# Minibinder designs against Vibrio acylphosphatase

The target was acylphosphatase from Vibrio.

Target sequence: MNSIRSKFVVFGKVQGVGFRYHTRSFAVKLRIRGYAKNLIDGSVEVLTIASKENTSQIRDWLNIGPERAVVESVVLLEEKELIEESSVEGLELFTIL

Starting minibinder: QGEYRLSKKEYKYIREILAAEFEAVIELAEEVKDDPEAQRFLTAMMKGLHKAFEAIRRLRRKQ

Modelled complex:
């Protein structure tokens, strides 16, 4: 019931290296909702809606990224606790934008 | 010459300001996505904010 909506920006060599697709793969395994979106400055915006524990896990992974990526930093832009029924909301899987 | 260090509270305050500005630029970039000159300007702003995030992180680290 305690979902956290978090928005991150990932800086580094993170576009054109499979970063968004591997982030989606990680999110799907943990049933994390959200998206990964390329930004005009070459960074990637990542929104997650997940438990506190799963948010921590994907945040740790974002600091590493897939082999072809070079992650320089991950910055939390926004974080908000949500009251949400995950089973009723028709859980959308993680989207690439 | 010594490096200025931010307290935990000062770091959080400045980071939140930079984050809010980054969000605003993201939103504006979508609104002007068909204007190449505006896109270049906003890209430069985002790159500057990235450097600012890096700078405050270094100022937060212990000596």
């Amino acid at each position: 019931m305690n979902s956290i909506r978090s928005k991150f920006v990932v800086f580094g060599k993170v576009q054109g290296v499979g970063f968004r697709y591997h982030t989606r793969s990680f999110a799907v395994k943990l049933r994390i909702r959200g998206y990964a979106k390329n930004l005009i400055d070459g960074s990637v915006e990542v929104l997650t809606i997940a438990s506190k524990e799963n948010t921590s896990q994907i945040r740790d992974w974002l600091n590493i990224g897939p082999e072809r990526a070079v992650v320089e930093s991950v910055v939390l832009l926004e974080e908000k606790e949500l009251i949400e029924e995950s089973s009723v909301e028709g859980l959308e899987l993680f989207t690439i934008l | 010459q010594g490096e200025y260090r931010l307290s935990k509270k000062e770091y959080k305050y400045i980071r939140e300001i930079l984050a809010a500005e980054f969000e605003a630029v993201i939103e504006l970039a979508e609104e002007v996505k068909d204007d190449p000159e505006a896109q270049r300007f906003l890209t430069a702003m985002m790159k500057g904010l990235h450097k600012a995030f890096e700078a405050i992180r270094r100022l937060r680290r212990k000596q």

All structures and binding outcomes here were predicted by computation, not measured.

## Contacts with the target's strands

In silico, Ile26Phe + Thr43Ala + Phe53Leu lowered affinity sharply relative to the starting design, which was retained. The binder's Ile26 had packed against target Leu39, Thr43 against target Asp41, and Phe53 against target Phe11 and Val75. The variant could not be placed reliably, leaving its new contacts unknown.

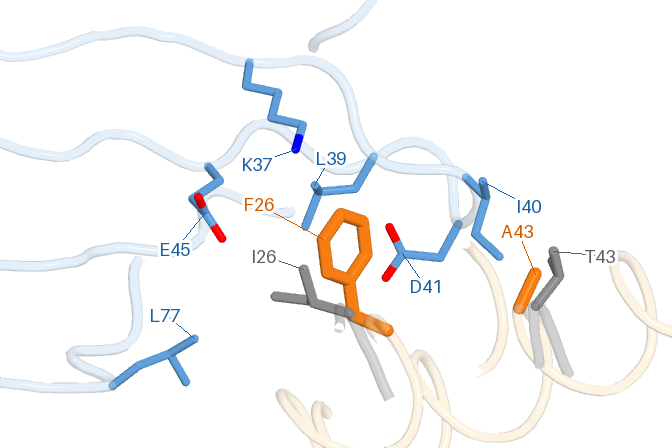
Ile26Phe + Thr43Ala near target Leu39, Ile40 and Asp41, with old side chains gray, new ones orange and target residues blue. Dashes in these pictures mark polar contacts in a single prediction; some don't hold up in repeat predictions, and the text doesn't count them.

Phe22Gly + Glu23Pro + Thr43Asn was likely a major setback. In the binder's first helix, Phe22 had covered target Val9, Phe11, Leu39 and Leu77, while Glu23 formed a salt bridge with target Lys7. No dependable pose emerged, perhaps because glycine removed the hydrophobic ring and both glycine and proline destabilize helices.

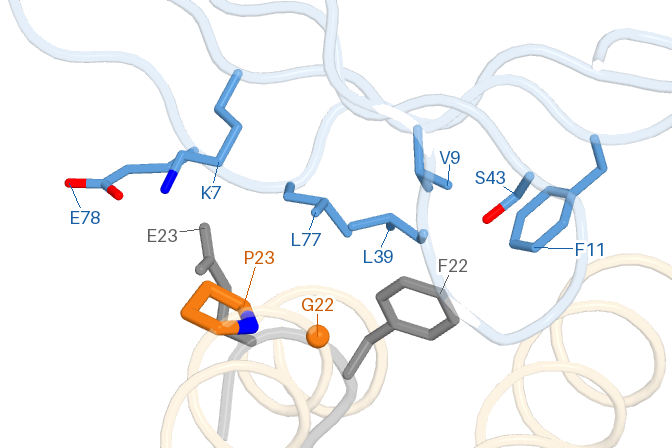
Phe22Gly + Glu23Pro overlaid on the earlier pose, near target Lys7, Val9, Phe11 and Leu77.

In the Phe22Ile + Ile26Thr + Leu42Phe variant, predicted recognition was far poorer than in the best design so far. Its position on the target was uncertain. Both binder residues 22 and 26 had rested on target Leu39, and smaller replacements may have left it poorly covered. The binder's Leu42 had only grazed target Ile40.

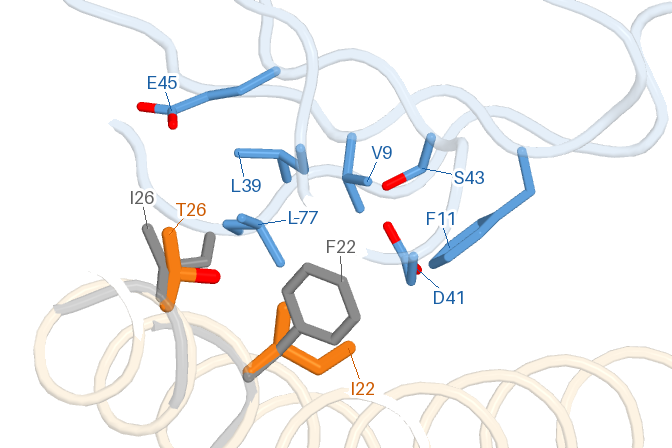
Phe22Ile + Ile26Thr overlaid on the earlier pose, near target Val9, Phe11 and Leu39.

The Phe22Arg + Ala29Phe + Thr43Leu variant was modelled to bind much less tightly, and had no trustworthy pose. Arginine brought a charge to the binder position facing the target's hydrophobic strand residues, a plausible mismatch. The other substitutions added bulk beside target Ile40 and Asp41.

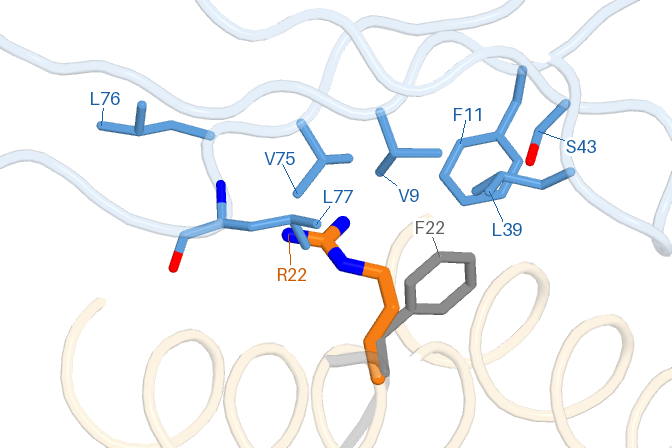
Phe22Arg overlaid on the earlier pose, near target Val9, Phe11, Leu39 and Leu77.

## The second helix and the polar contacts

In silico, Leu42Phe + Lys47Gln + Phe53Ala greatly reduced affinity. The binder's Lys47 had hydrogen-bonded to the backbone of target Asp41, and alanine could hardly replace the ring lying on target Phe11 and Val75. Without a reliable placement, the contributions remained unclear.

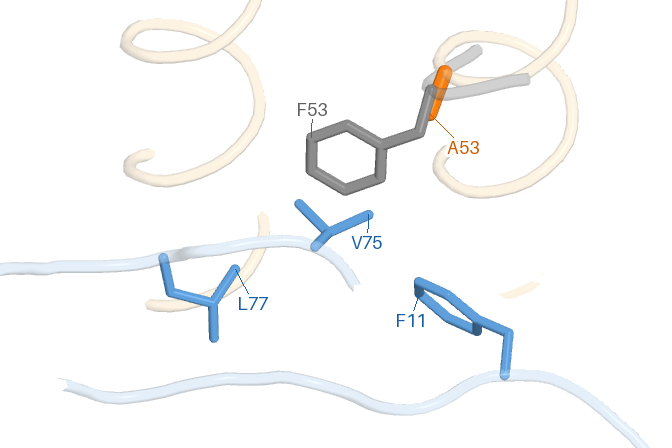
Phe53Ala overlaid on the earlier pose, near target Phe11 and Val75.

Glu30Leu + Thr43Val + Glu54Asn was probably a large step backward. Leucine could not reproduce the salt bridge from binder Glu30 to target Lys37. Asparagine removed a negative charge near target Glu72, which might have been expected to help, yet the complex remained unresolved.

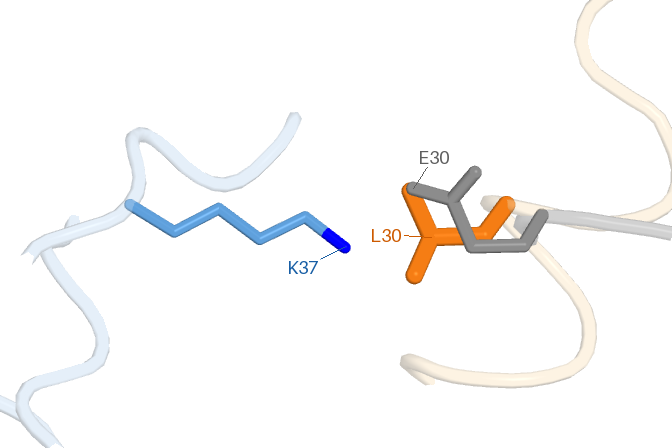
Glu30Leu overlaid on the earlier pose, near target Lys37.

With Ile26Val + Phe53Tyr + Glu54Asp, predicted recognition fell far below that of the best design so far. The binder's Val26 still met target Leu39, but Tyr53 lost target Phe11 and kept only Val75. Binder Asp54 no longer sat close to target Glu72 and merely brushed Ser73, which gained a hydrogen bond from binder His50. The lost aromatic packing may have outweighed these gains.

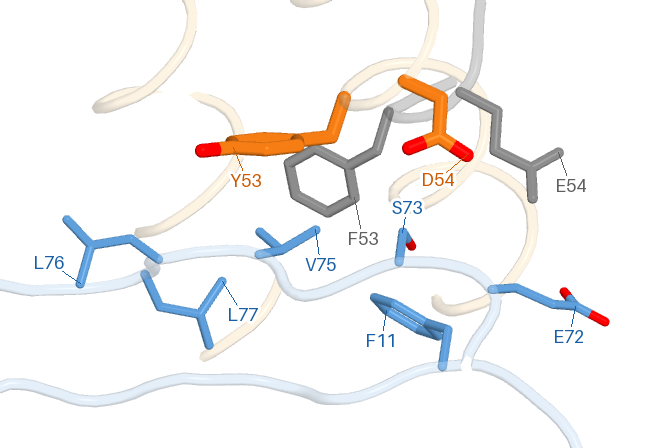
Phe53Tyr + Glu54Asp near target Phe11, Glu72, Ser73 and Val75.

The complex with Gln39Tyr + His50Trp + Arg57Tyr was predicted to be far weaker. The binder's Gln39 had packed on target Ile40 and His50 on target Phe11, while Arg57 skimmed target Ser73 through Val75. The bulky rings may have fitted poorly, but the geometry was too uncertain to tell.

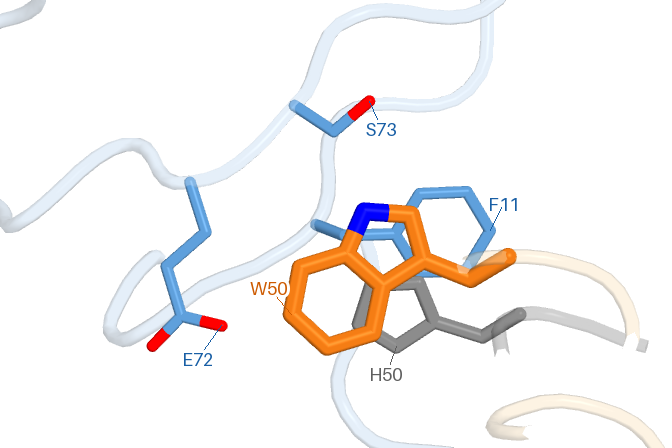
His50Trp near target Phe11, Glu72 and Ser73.

In silico, Arg15Met + Met46Asn + Arg57Gln cut affinity steeply and left no credible pose. Methionine lacked the side-chain donor with which binder Arg15 had bonded to the backbone of target Leu76. Short, polar asparagine seemed a poor replacement for binder Met46, which had lain across target Leu39, Ile40 and Asp41.

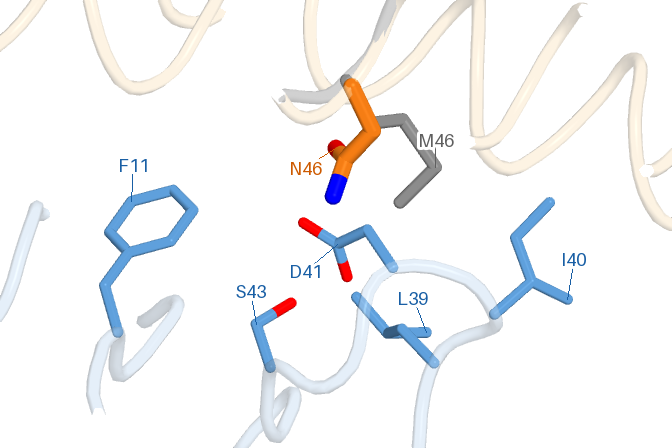
Met46Asn overlaid on the earlier pose, near target Leu39, Ile40 and Asp41.

## Around target Lys7 and Leu77

Ala19Leu + Glu23Asp + Lys47Arg was likely a severe setback. The binder's Ala19 and Glu23 had both packed against target Leu77. Leucine may have crowded that spot, and the shorter aspartate offered less packing surface, though no firm placement was available to confirm either idea.

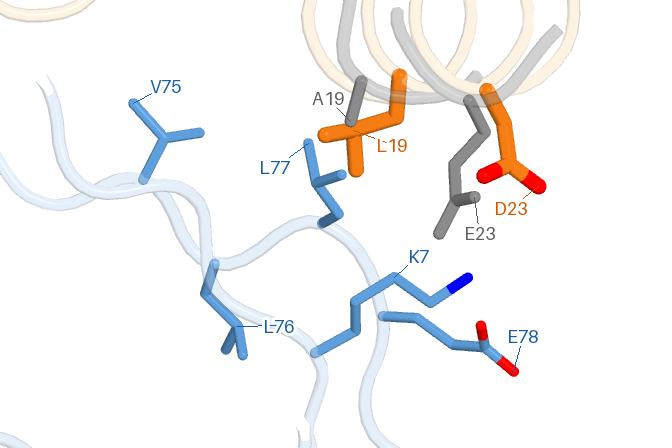
Ala19Leu + Glu23Asp near target Lys7, Leu77 and Glu78.

In the Glu23Leu + Thr43Ala + His50Lys variant, predicted recognition improved, and it became the best design so far. The binder's Leu23 gave up the salt bridge to target Lys7 but packed on Lys7, Leu77 and Glu78, with no negative charge left to oppose Glu78. Binder Ala43 touched target Ile40 as well as Asp41, and binder Lys47 now packed on Asp41. Binder Lys50 kept the contact with target Phe11 and added a salt bridge to Glu72. Better charge matching was a plausible explanation, although no substitution was tested alone. All three were carried forward.

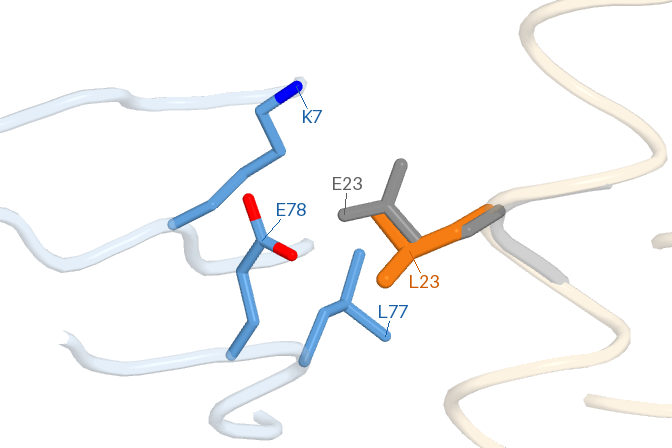
Glu23Leu near target Lys7, Leu77 and Glu78.

## Around the target's Ile40–Asp41 loop

The Phe22Ser + Ala43Trp + Lys47Asn variant was computed to bind far less tightly than the best design so far, with no settled pose. Serine stripped the ring from binder position 22, while tryptophan may have been too large where binder Ala43 had nestled against target Ile40 and Asp41.

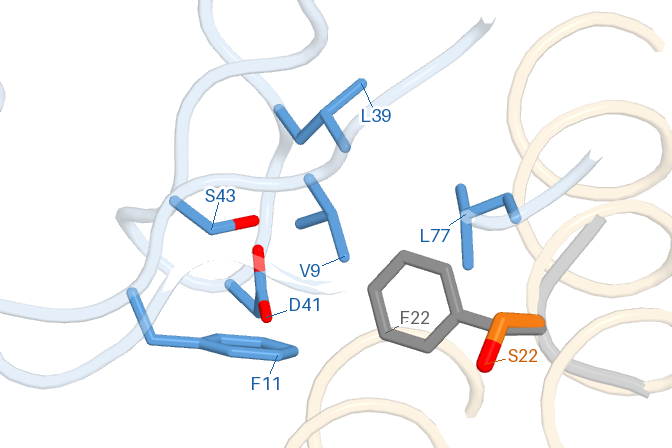
Phe22Ser overlaid on the earlier pose, near target Val9, Phe11, Leu39 and Leu77.

In silico, Ala19Ser + Gln39Lys + Ala43Glu weakened binding drastically. The new contacts could not be determined. Binder Glu43 may have been repelled by target Asp41, and binder Ser19 put a polar group where alanine had met target Leu77.

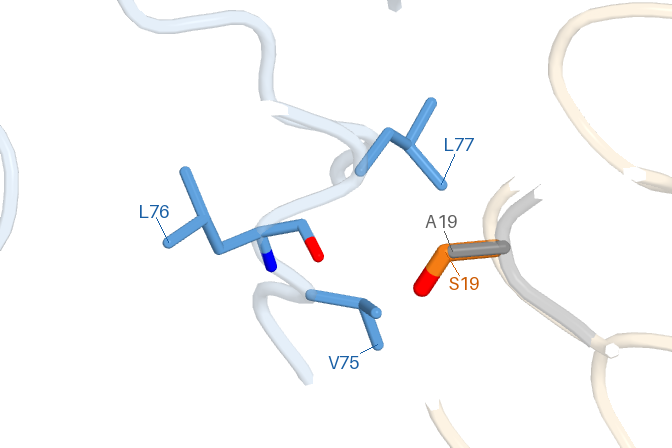
Ala19Ser overlaid on the earlier pose, near target Leu76 and Leu77.

Glu30Asp + Gln39Glu + Met46Asn was likely much worse, and its binding mode was undefined. The binder again lost the methionine spanning target Leu39 through Asp41. Its shorter Asp30 may also have struggled to reach target Lys37.

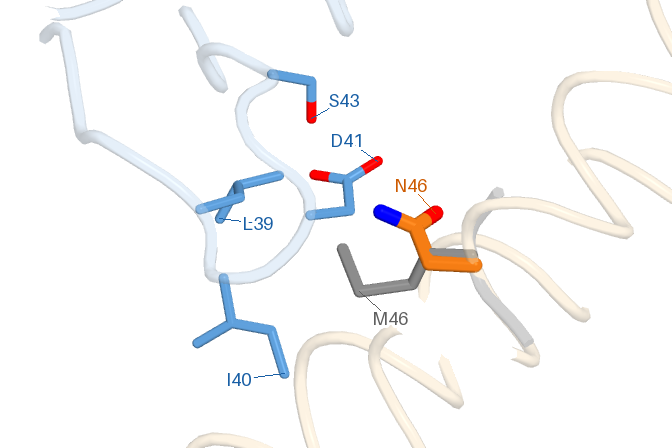
Met46Asn overlaid on the earlier pose, near target Leu39, Ile40, Asp41 and Ser43.

With Ile26Ala + Leu42Tyr + Glu54Met, predicted recognition was poorer than in the best design so far. The binder's Ala26 lost target Leu39, and Tyr42 found no stable partner. Binder Met54 removed the charge opposing target Glu72 but scarcely reached that residue. The lost packing on Leu39 was a plausible cause.

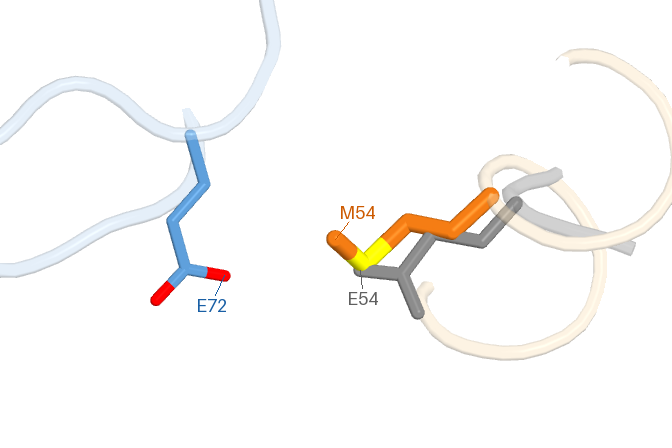
Glu54Met near target Glu72.

## Around target Phe11

The complex with Ala29Met + Leu42Ile + Phe53Leu was predicted to be much weaker and could not be modelled with confidence. The binder's Ala29 had packed against target Ile40, where methionine may have been too bulky. Binder Leu53 remained hydrophobic but lacked the flat ring that had covered target Phe11 and Val75.

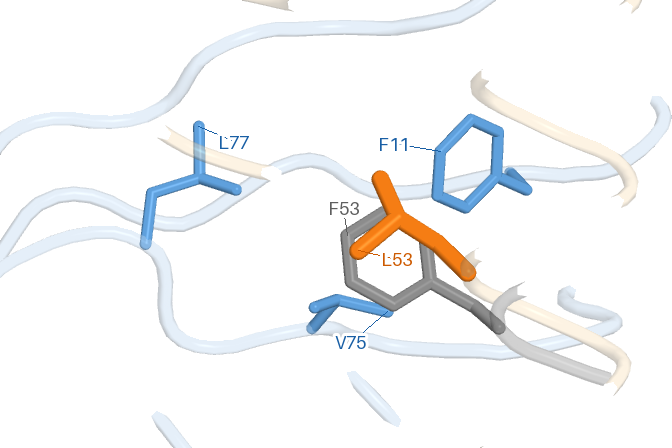
Phe53Leu near target Phe11 and Val75.

In silico, Tyr13Glu + Phe22Tyr + Lys47Arg raised affinity over the best design so far, and all three substitutions were kept. The binder's Tyr22 preserved the packing on target Val9, Phe11, Leu39 and Leu77 while adding hydrogen bonds to target Asp41 and Ser43. Binder position 13 had no lasting target contact before or after, and Arg47 only brushed the loop. Binder Arg15 traded its bond to the target Leu76 backbone for packing on Val75, and binder Ala29 lost target Ile40. The new hydroxyl was the most plausible source of the gain, though it was never isolated.

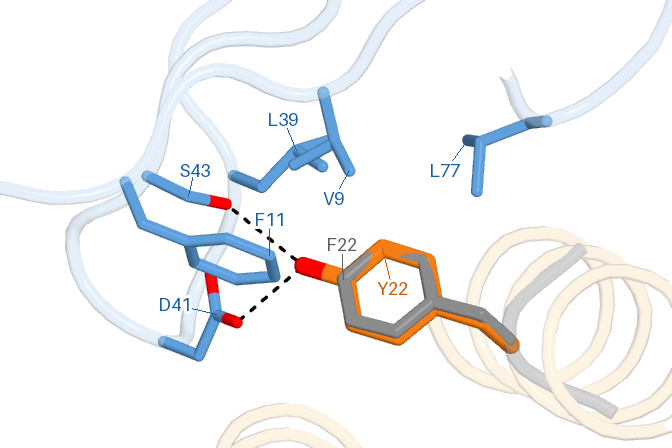
Phe22Tyr near target Val9, Phe11, Leu39, Asp41, Ser43 and Leu77.

## The whole complex

The best design overall carried Tyr13Glu + Phe22Tyr + Glu23Leu + Thr43Ala + Lys47Arg + His50Lys. It was predicted to bind far better than the starting design, with a confidently modelled interface.

Final sequence: QGEYRLSKKEYKEIREILAAEYLAVIELAEEVKDDPEAQRFLAAMMRGLKKAFEAIRRLRRKQ

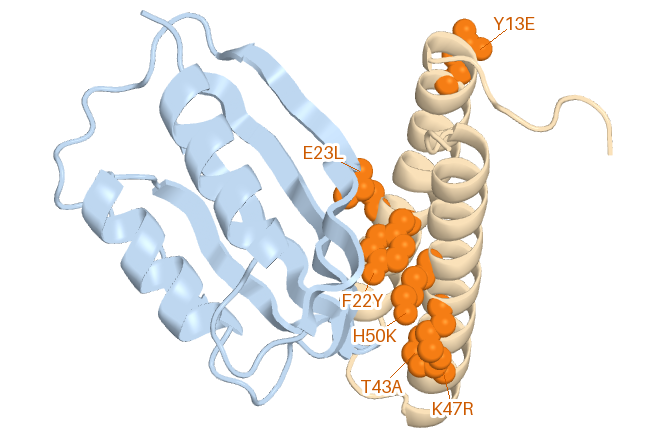
The final complex, with the target pale blue, the binder pale orange and side chains that differ from the start as orange spheres.

## What the predictions favored

The predictions favored covering the target's hydrophobic strands with aromatic rings at binder positions 22 and 53. Tyrosine suited 22, where its hydroxyl reached target Asp41 and Ser43, while phenylalanine suited 53, over target Phe11 and Val75. Binder Leu23, Ile26 and Met46 extended the nonpolar cover across target Leu77, Leu39 and Ile40. Small alanines were favored at binder positions 19, 29 and 43.

Around this core, the favored polar contacts were binder Glu30 with target Lys37, binder Lys50 with target Glu72, and binder Arg57 with the backbone of target Val74.

Substitutions to avoid, judging by the predictions, included nonaromatic residues at binder position 22, smaller or polar ones at 26, 46 and 53, bulk or negative charge at 43, and helix breakers. Because substitutions always came in groups, each of these preferences remained an inference.